Interviewer: The target is ribosome-binding factor A from Cytophagia.

Target sequence: MESKRQLKYSKLIQKELGEIFQRESRSLIGNAMVTVTRVHMSPDLSVAKVYLSFLNANNQALFDKINEAKKSIRGDLGRRIGKSVRITPEIAFFLDESAAYAQHMDGVISSLQIPEPDDEDENEQ

Starting minibinder: QKEKVLRFFILNALNIIDPDEEDYEKRIKLYKKLLRRLERFLKENPDASMDEIIDFMYELFEEARNQ

Predicted complex (target, then binder):
Amino acid sequence: MESKRQLKYSKLIQKELGEIFQRESRSLIGNAMVTVTRVHMSPDLSVAKVYLSFLNANNQALFDKINEAKKSIRGDLGRRIGKSVRITPEIAFFLDESAAYAQHMDGVISSLQIPEPDDEDENEQ
Amino acid sequence: QKEKVLRFFILNALNIIDPDEEDYEKRIKLYKKLLRRLERFLKENPDASMDEIIDFMYELFEEARNQ
């Protein structure tokens, strides 16, 4: 069972890596999108297991490129979280192709209560 | 596929929205509006390439960061 500290760090890491991939890693990623689907912190907070899913990419090729840039990505992470933590965790990347990701996404979409497109298009026909 | 694009937009938005911040509900409403814009873009541009779709998604995230 994960501790409150593990969960808090996991959320922080997921948020900051999400921003890094969204705005600072565009040259690395090319014209694809990388989603951090889950972060799992080790109990001693020394390692962050980061699960990734890709849009518009060859999964293995992009994953290999991201792994080759791991040191640079960790540096960017350290710059963003350095005031919140004393030591930036090591990062381990994994591909997330599991059905659990799809099920999680269905729950997330339902919780947002996104209006049906017909409400936006009601005045057309 | 269109659903996969929408799923990726939503997850990326949720990764960067902080539920502990004062503007959480404002940020959620903003990203819902941007999601509707993405849906409209896809409807109005059925022949858009994935490159064009990804570029538009990044533009939407840029707008959200400037709010």
């Amino acid at each position: 069972m994960e501790s409150k500290r593990q969960l808090k760090y996991s959320k922080l890491i997921q948020k900051e890596l999400g921003e890094i991939f969204q705005r600072e890693s565009r040259s690395l990623i090319g014209n694809a999108m990388v989603t951090v689907t889950r972060v799992h912190m080790s109990p001693d907070l020394s390692v962050a297991k980061v699960y990734l899913s890709f849009l518009n990419a060859n999964n293995q090729a992009l994953f290999d490129k991201i792994n080759e840039a791991k040191k640079s990505i960790r540096g960017d992470l350290g710059r963003r979280i350095g005031k919140s933590v004393r030591i930036t965790p090591e990062i381990a990347f994994f591909l997330d192709e599991s059905a659990a990701y799809a099920q999680h996404m269905d729950g997330v979409i339902s919780s947002l209560q996104i209006p049906e497109p017909d409400d936006e298009d009601e005045n057309e026909q | 596929q269109k659903e996969k694009v929408l799923r990726f937009f939503i997850l990326n938005a949720l990764n960067i929205i902080d539920p502990d911040e004062e503007d959480y509900e404002k940020r959620i409403k903003l990203y819902k509006k941007l999601l509707r814009r993405l849906e409209r873009f896809l409807k109005e541009n059925p022949d858009a390439s994935m490159d064009e779709i990804i570029d538009f998604m990044y533009e939407l995230f840029e707008e959200a960061r400037n709010q």

All structures and binding changes here come from computational modelling, not measurement.

Does the binder's D55S variant hold the target more tightly?

Designer: Seemingly not; its predicted grip stays similar. Asp55, in helix 3, forms a salt bridge with target Arg26, while serine only grazes target Asn31. The bridge looks dispensable, but the starting design remains the parent.

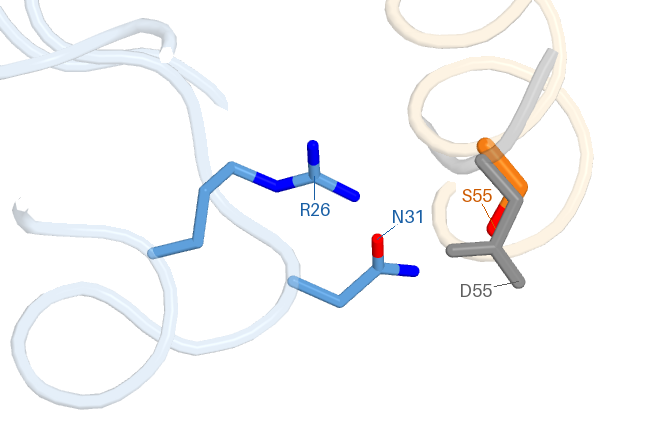
D55S beside target Arg26 and Asn31, with the old side chain gray, the new one orange and target residues blue. Throughout, dashed lines are the polar contacts of just the one model drawn; some don't hold up in repeat predictions, and the text doesn't count them.

Interviewer: Does I10H retain, exceed or fall short of the parent's binding?

Designer: It is predicted to fall short. Both side chains rest against target Ile109 from helix 1, but polar histidine probably suits that greasy neighbour less well.

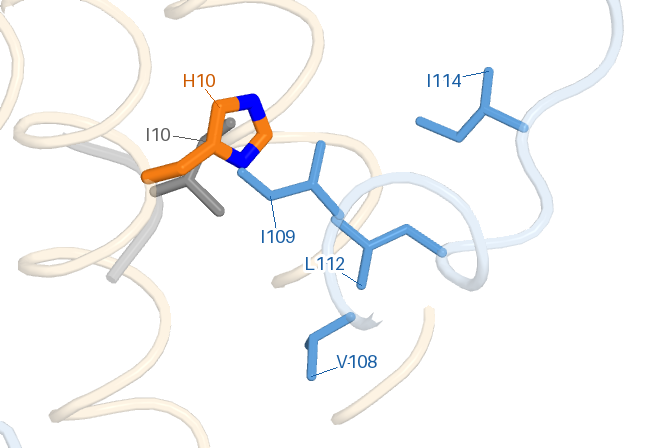
I10H near target Val108, Ile109 and Leu112.

Interviewer: Would I16N/L34Q/Y58K be preferred over the parent?

Designer: No, the parent is predicted to bind better. Loop residue 16 trades contact with target Gly18 and Glu19 for a hydrogen bond to Gln22, and binder position 34 stays off the interface. Lys58 still bonds to the target backbone but lacks the tyrosine's packing against Gln22, Arg26 and Met33. That is a plausible cost, though the swaps aren't separated.

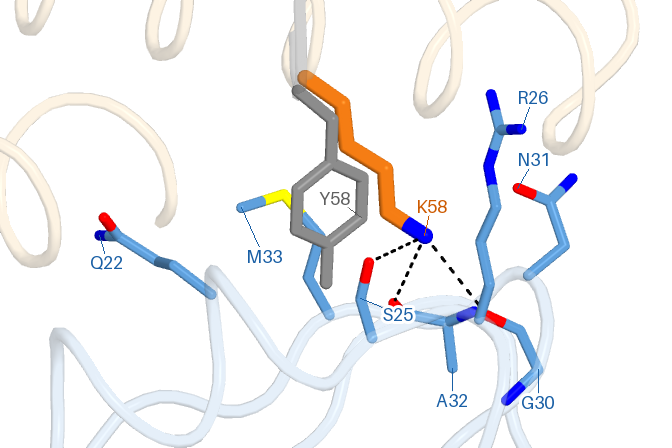
Y58K among target Gln22, Arg26, Gly30, Ala32 and Met33.

Interviewer: Gain, loss or no change from L6I/I16Q?

Designer: No predicted change. Binder position 6 has no lasting target contact, and Gln16 still touches target Glu19, so the loop seems to tolerate a polar residue.

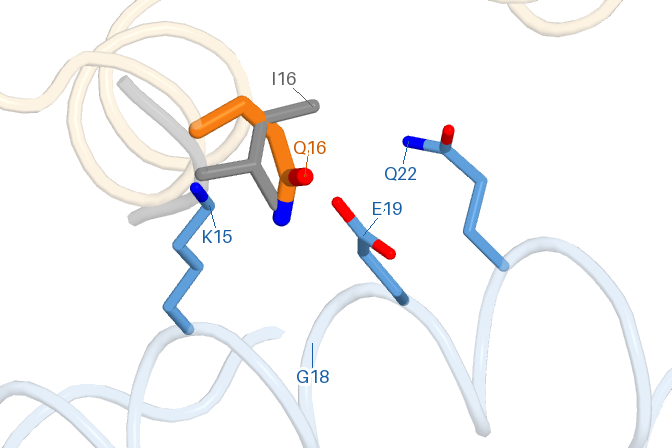
I16Q near target Gly18 and Glu19.

Interviewer: Does Y58N compromise binding?

Designer: Yes, the model says it does. Tyr58 lies against target Gln22, Arg26 and Met33 and hydrogen-bonds to the Ala32 backbone. Asparagine only brushes Met33, suggesting that this spot needs the ring's reach and breadth.

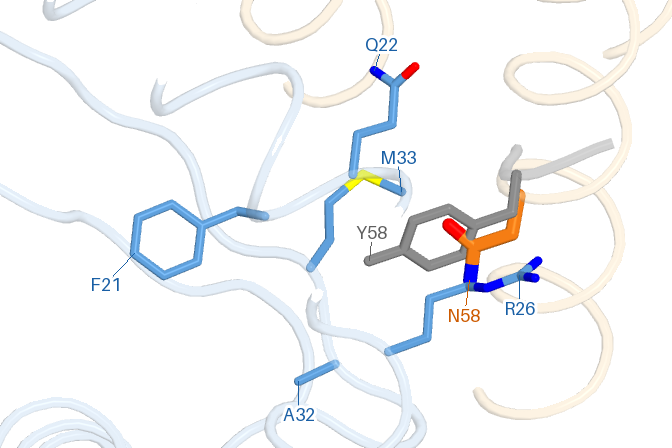
Y58N with target Gln22, Arg26, Ala32 and Met33.

Interviewer: Does R7A/F8V/I16R hold on more tightly?

Designer: Seemingly yes, by prediction, and it becomes the parent. Ala7 gives up a salt bridge to target Asp106 but touches Ile109 as well as Met105. Val8 covers less of the target's strands than phenylalanine, meeting Met33 and Leu55. Arg16 pairs with target Glu19 and hydrogen-bonds to Gln22. Binder Ile10 and Leu11 also reach target Val108, so smaller side chains may let helix 1 settle closer, but no single swap can take the credit.

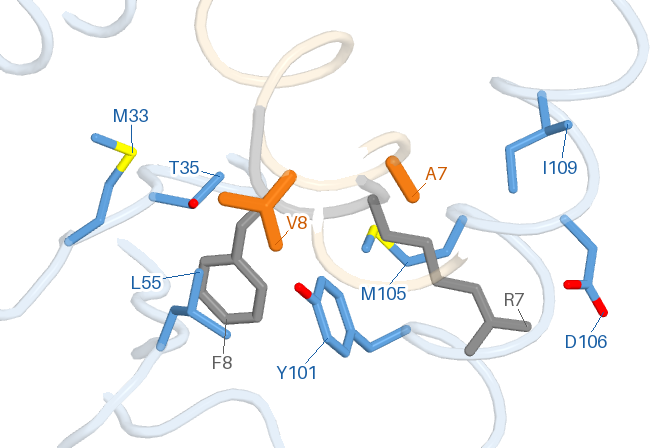
F8V and R7A near target Met33, Leu55, Met105, Asp106 and Ile109.

Interviewer: Does K32R retain, exceed or fall short of that new parent's binding?

Designer: It retains it in the model. Lys32, in helix 2, touches target Ile114, while arginine finds no stable partner. That contact apparently matters little, and the parent stays.

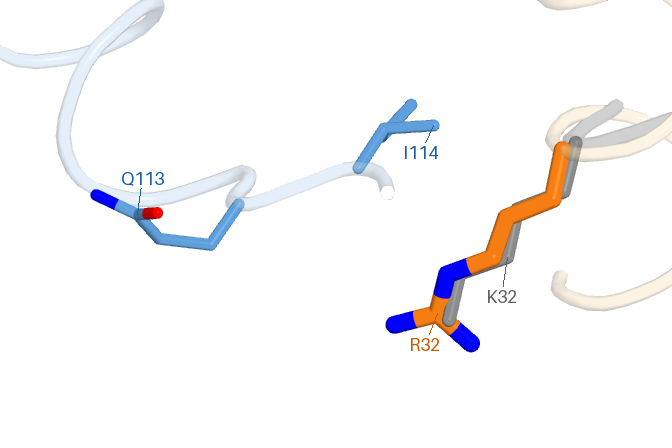
K32R near target Gln113 and Ile114.

Interviewer: Would N12L be preferred?

Designer: No, the parent is predicted to bind far better. Asn12, in helix 1, hydrogen-bonds to Thr35 on a target strand. Leucine cannot make that bond and leans on target Met33 instead. The polar link probably helps position the helix.

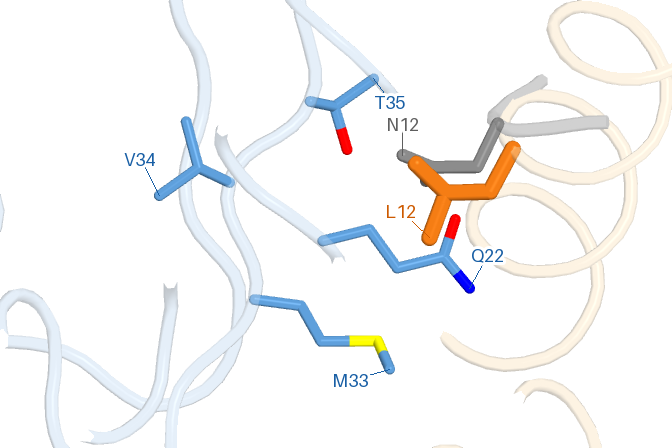
N12L beside target Met33 and Thr35.

Interviewer: Gain, loss or no change from K2A?

Designer: A predicted loss. Neither residue at binder position 2 makes lasting contact with the target. Some interactions shift elsewhere, but the contacts offer no clear explanation.

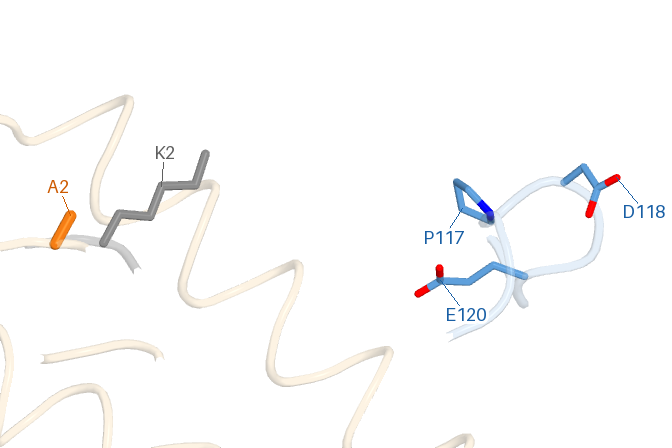
K2A with target Pro117, Asp118 and Glu120.

Interviewer: Does L14W/F61Y compromise binding?

Designer: Yes, according to the prediction. Trp14 keeps the backbone hydrogen bond to target Lys11, and Tyr61 meets target Gln22 and Met33 as phenylalanine does. Binder Asp51 loses some contact with target Asn31, but the cause remains unclear.

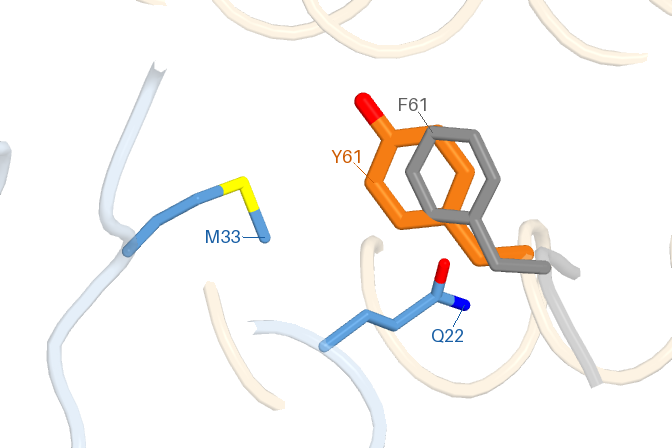
F61Y beside target Gln22 and Met33.

Interviewer: Does E3F/E39N/Y58E grip more tightly?

Designer: Seemingly not; its predicted grip loosens greatly, and the model cannot place the binder reliably. In the parent, Glu3 only skims target Ile109 and Glu39 is off the interface. Replacing the Tyr58 ring with a charge is the likeliest cause, given Y58N.

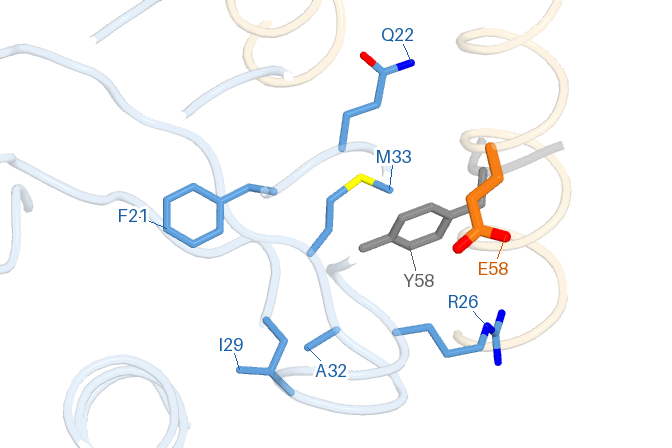
Y58E near target Gln22, Arg26, Ala32 and Met33.

Interviewer: Does R36D/D51K/I54M retain, exceed or fall short of the parent's binding?

Designer: It falls far short in the model. Binder position 36 makes no lasting contact. In helix 3, Lys51 loses aspartate's hydrogen bonds to target Asn31 and Asn56, and Met54 loses isoleucine's contact with Asn56. Weaker anchoring to these target loops may be responsible.

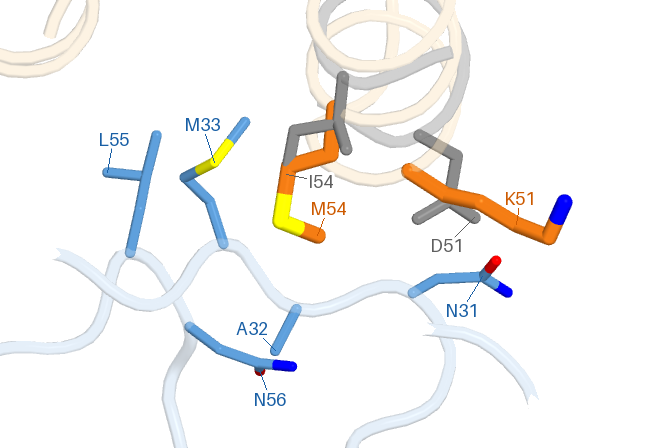
I54M and D51K near target Asn31, Ala32, Leu55 and Asn56.

Interviewer: Would R65L be preferred?

Designer: Yes, it is predicted to bind better and becomes the parent. Arg65, at the end of helix 3, pairs with target Glu19 but sits near the like charge of Arg23. Leucine nestles against Glu19, Gln22 and Arg23, while binder Glu62 gains a salt bridge to Arg23 and a hydrogen bond to Gln22. Relief from repulsion plausibly outweighs the lost Glu19 bridges, including that of binder Arg16.

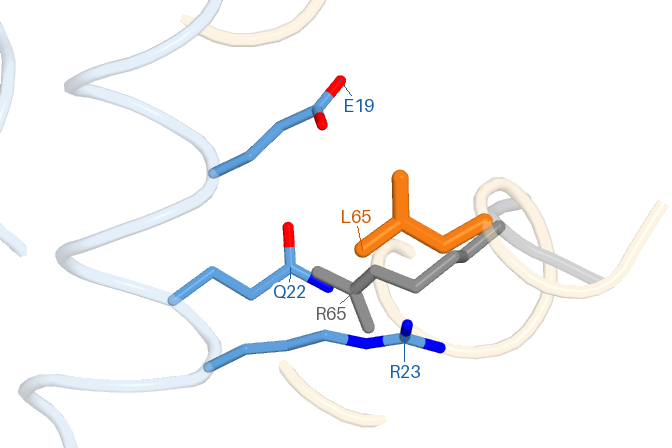
R65L against target Glu19, Gln22 and Arg23.

Interviewer: Gain, loss or no change from R16I/I28V?

Designer: A predicted loss. Arg16 now hydrogen-bonds to target Gln22 and the Gly18 backbone, whereas isoleucine merely touches Glu19. The binder's backbone bonds to target Lys11 also go. Binder position 28 contacts nothing on the target, though an effect on the fold is possible.

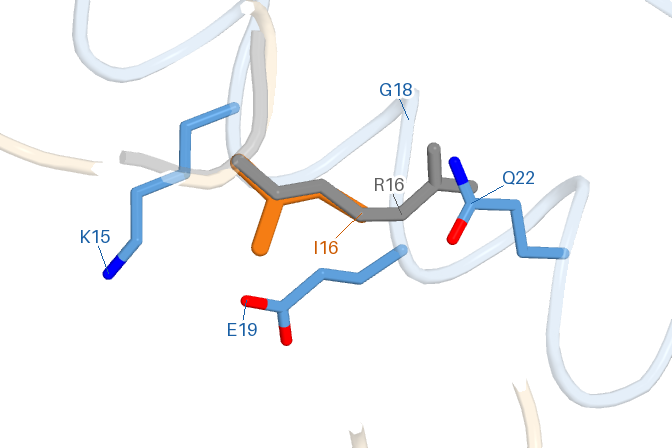
R16I near target Gly18, Glu19 and Gln22.

Interviewer: Does L14Q/N15R/D51L compromise binding?

Designer: Yes, severely in the model, which finds no trustworthy binding position. Glutamine could keep Leu14's backbone bond to target Lys11. But Asn15 bonds to target Gln14 and the Val36 backbone, and Asp51 to target Asn31 and Asn56. Replacing these short polar side chains may release both helices.

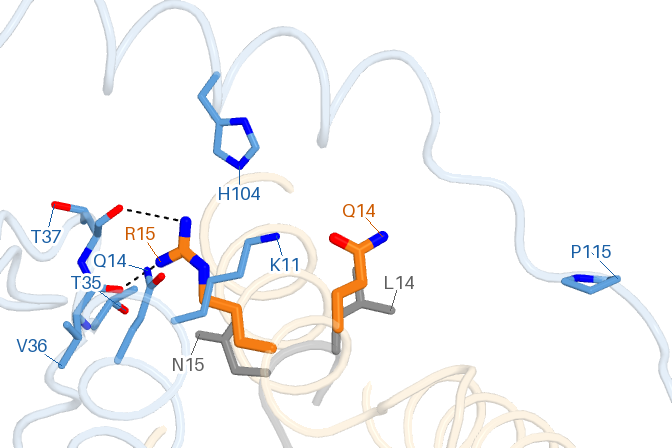
N15R and L14Q near target Lys11, Gln14 and Val36.

Interviewer: Does L11W hold on more tightly?

Designer: Seemingly not; the predicted grip stays similar. Leu11 touches target Met105 and Val108. Tryptophan keeps Met105 and spreads to Thr35, Thr37, Tyr101 and His104. There appears to be room, but wider contact brings no advantage, so leucine stays.

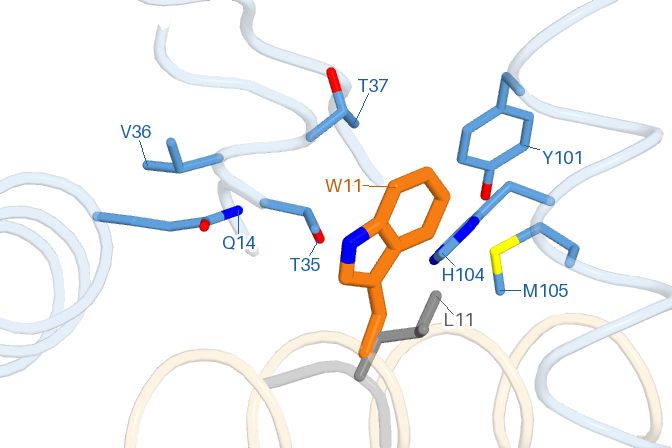
L11W among target Thr35, Thr37, Tyr101, His104 and Met105.

Interviewer: Does V8T/I17L/K32R retain, exceed or fall short of the parent's binding?

Designer: The prediction has it falling short. Thr8 brings a hydroxyl to valine's nonpolar partners, target Met33 and Leu55, and Leu17 loses the loop's backbone bond to target Lys11. Arg32 moves from target Glu116 to Ile114. Since K32R was neutral earlier, the other swaps are likelier causes.

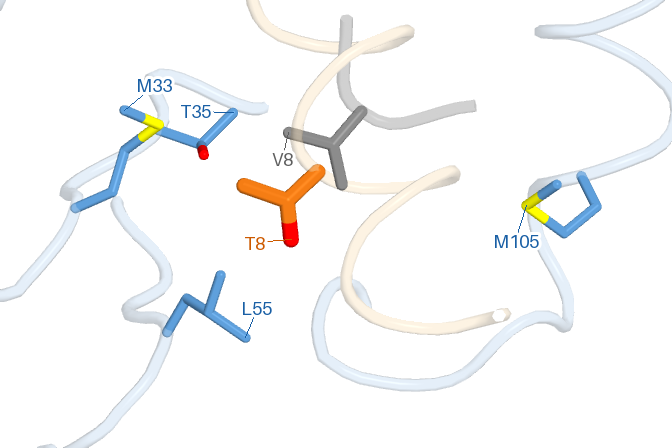
V8T near target Met33 and Leu55.

Interviewer: Would E3L/F61M/L65I be preferred?

Designer: No, the parent is predicted to bind far better, and the variant's placement is too uncertain to read contacts from. Glu3 is marginal in the parent, but Phe61 covers target Met33 and Leu65 lies along target Glu19, Gln22 and Arg23. Reshaping both may unseat the end of helix 3.

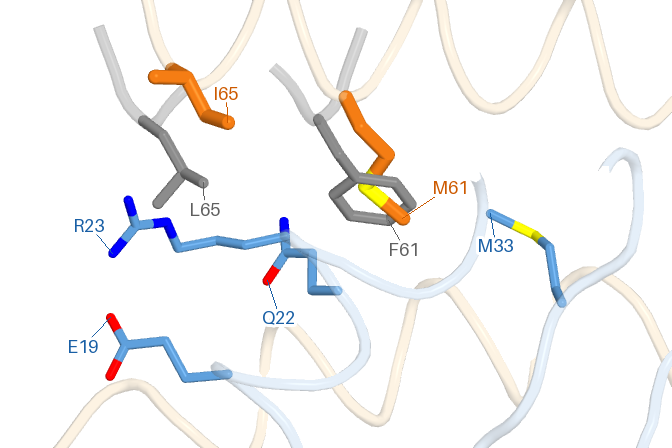
L65I and F61M near target Glu19, Gln22, Arg23 and Met33.

Interviewer: Gain, loss or no change from L14E/I54V?

Designer: A predicted gain, and both swaps are kept. Glu14 preserves the backbone bond to target Lys11, whose charge may suit it, although no salt bridge appears. Val54 still touches target Asn31 and Ala32, trading Leu55 and Asn56 for Met33. Binder Met57 now reaches target Leu55, and Tyr58 bonds to the target's Val34 backbone. Valine may let helix 3 sit more snugly, but neither swap is isolated.

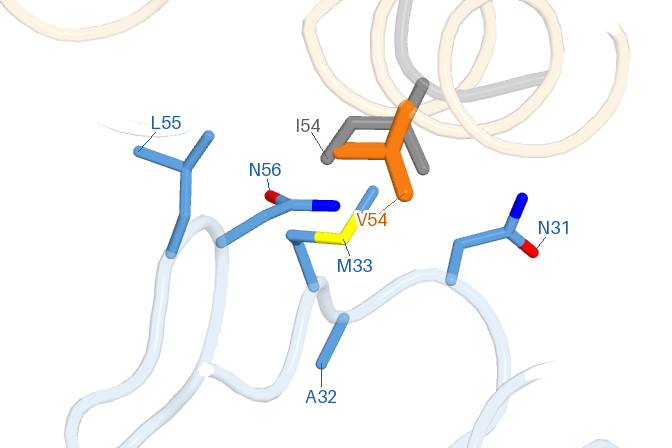
I54V among target Asn31, Ala32, Met33, Leu55 and Asn56.

Interviewer: Where does that leave the binder?

Designer: That design is the best overall, carrying R7A/F8V/L14E/I16R/I54V/R65L. It is predicted to bind far better than the start, with a confidently modelled interface.

Final sequence: QKEKVLAVFILNAENRIDPDEEDYEKRIKLYKKLLRRLERFLKENPDASMDEIVDFMYELFEEALNQ

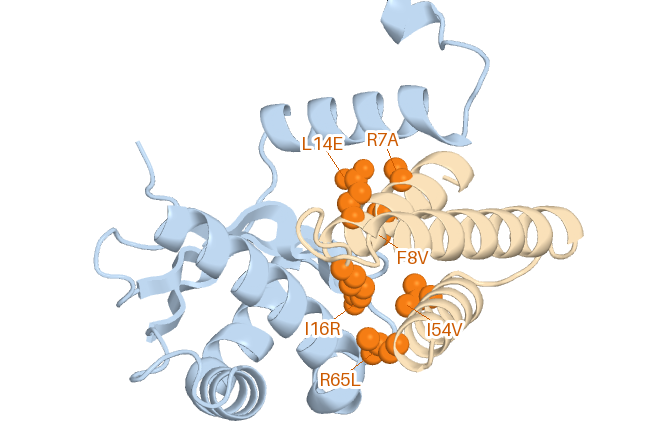
The final complex, target pale blue and binder pale orange, with side chains that differ from the start as orange spheres.

Interviewer: What does this target want from a binder?

Designer: The predictions favor nonpolar packing held in place by well-positioned hydrogen bonds. On helix 1, Ala7, Ile10 and Leu11 cover the target helix around Met105 and Val108, and Val8 meets target Met33 and Leu55. The clearest single-swap evidence supports a hydrophobic residue at binder position 10, asparagine at 12 for target Thr35, tyrosine at 58 across target Gln22, Arg26 and Met33, and uncharged leucine at 65 beside target Arg23.

Combined swaps more tentatively favor short polar Asn15 and Asp51, a hydrogen-bonding Arg16, compact Val54 and aromatic Phe61 on the binder.

The predictions argue against removing the Asn12 hydrogen bond, giving up the Tyr58 ring or putting positive charge beside target Arg23. Extra bulk at binder position 11 earns nothing, and a salt bridge such as Asp55's can go without a predicted cost.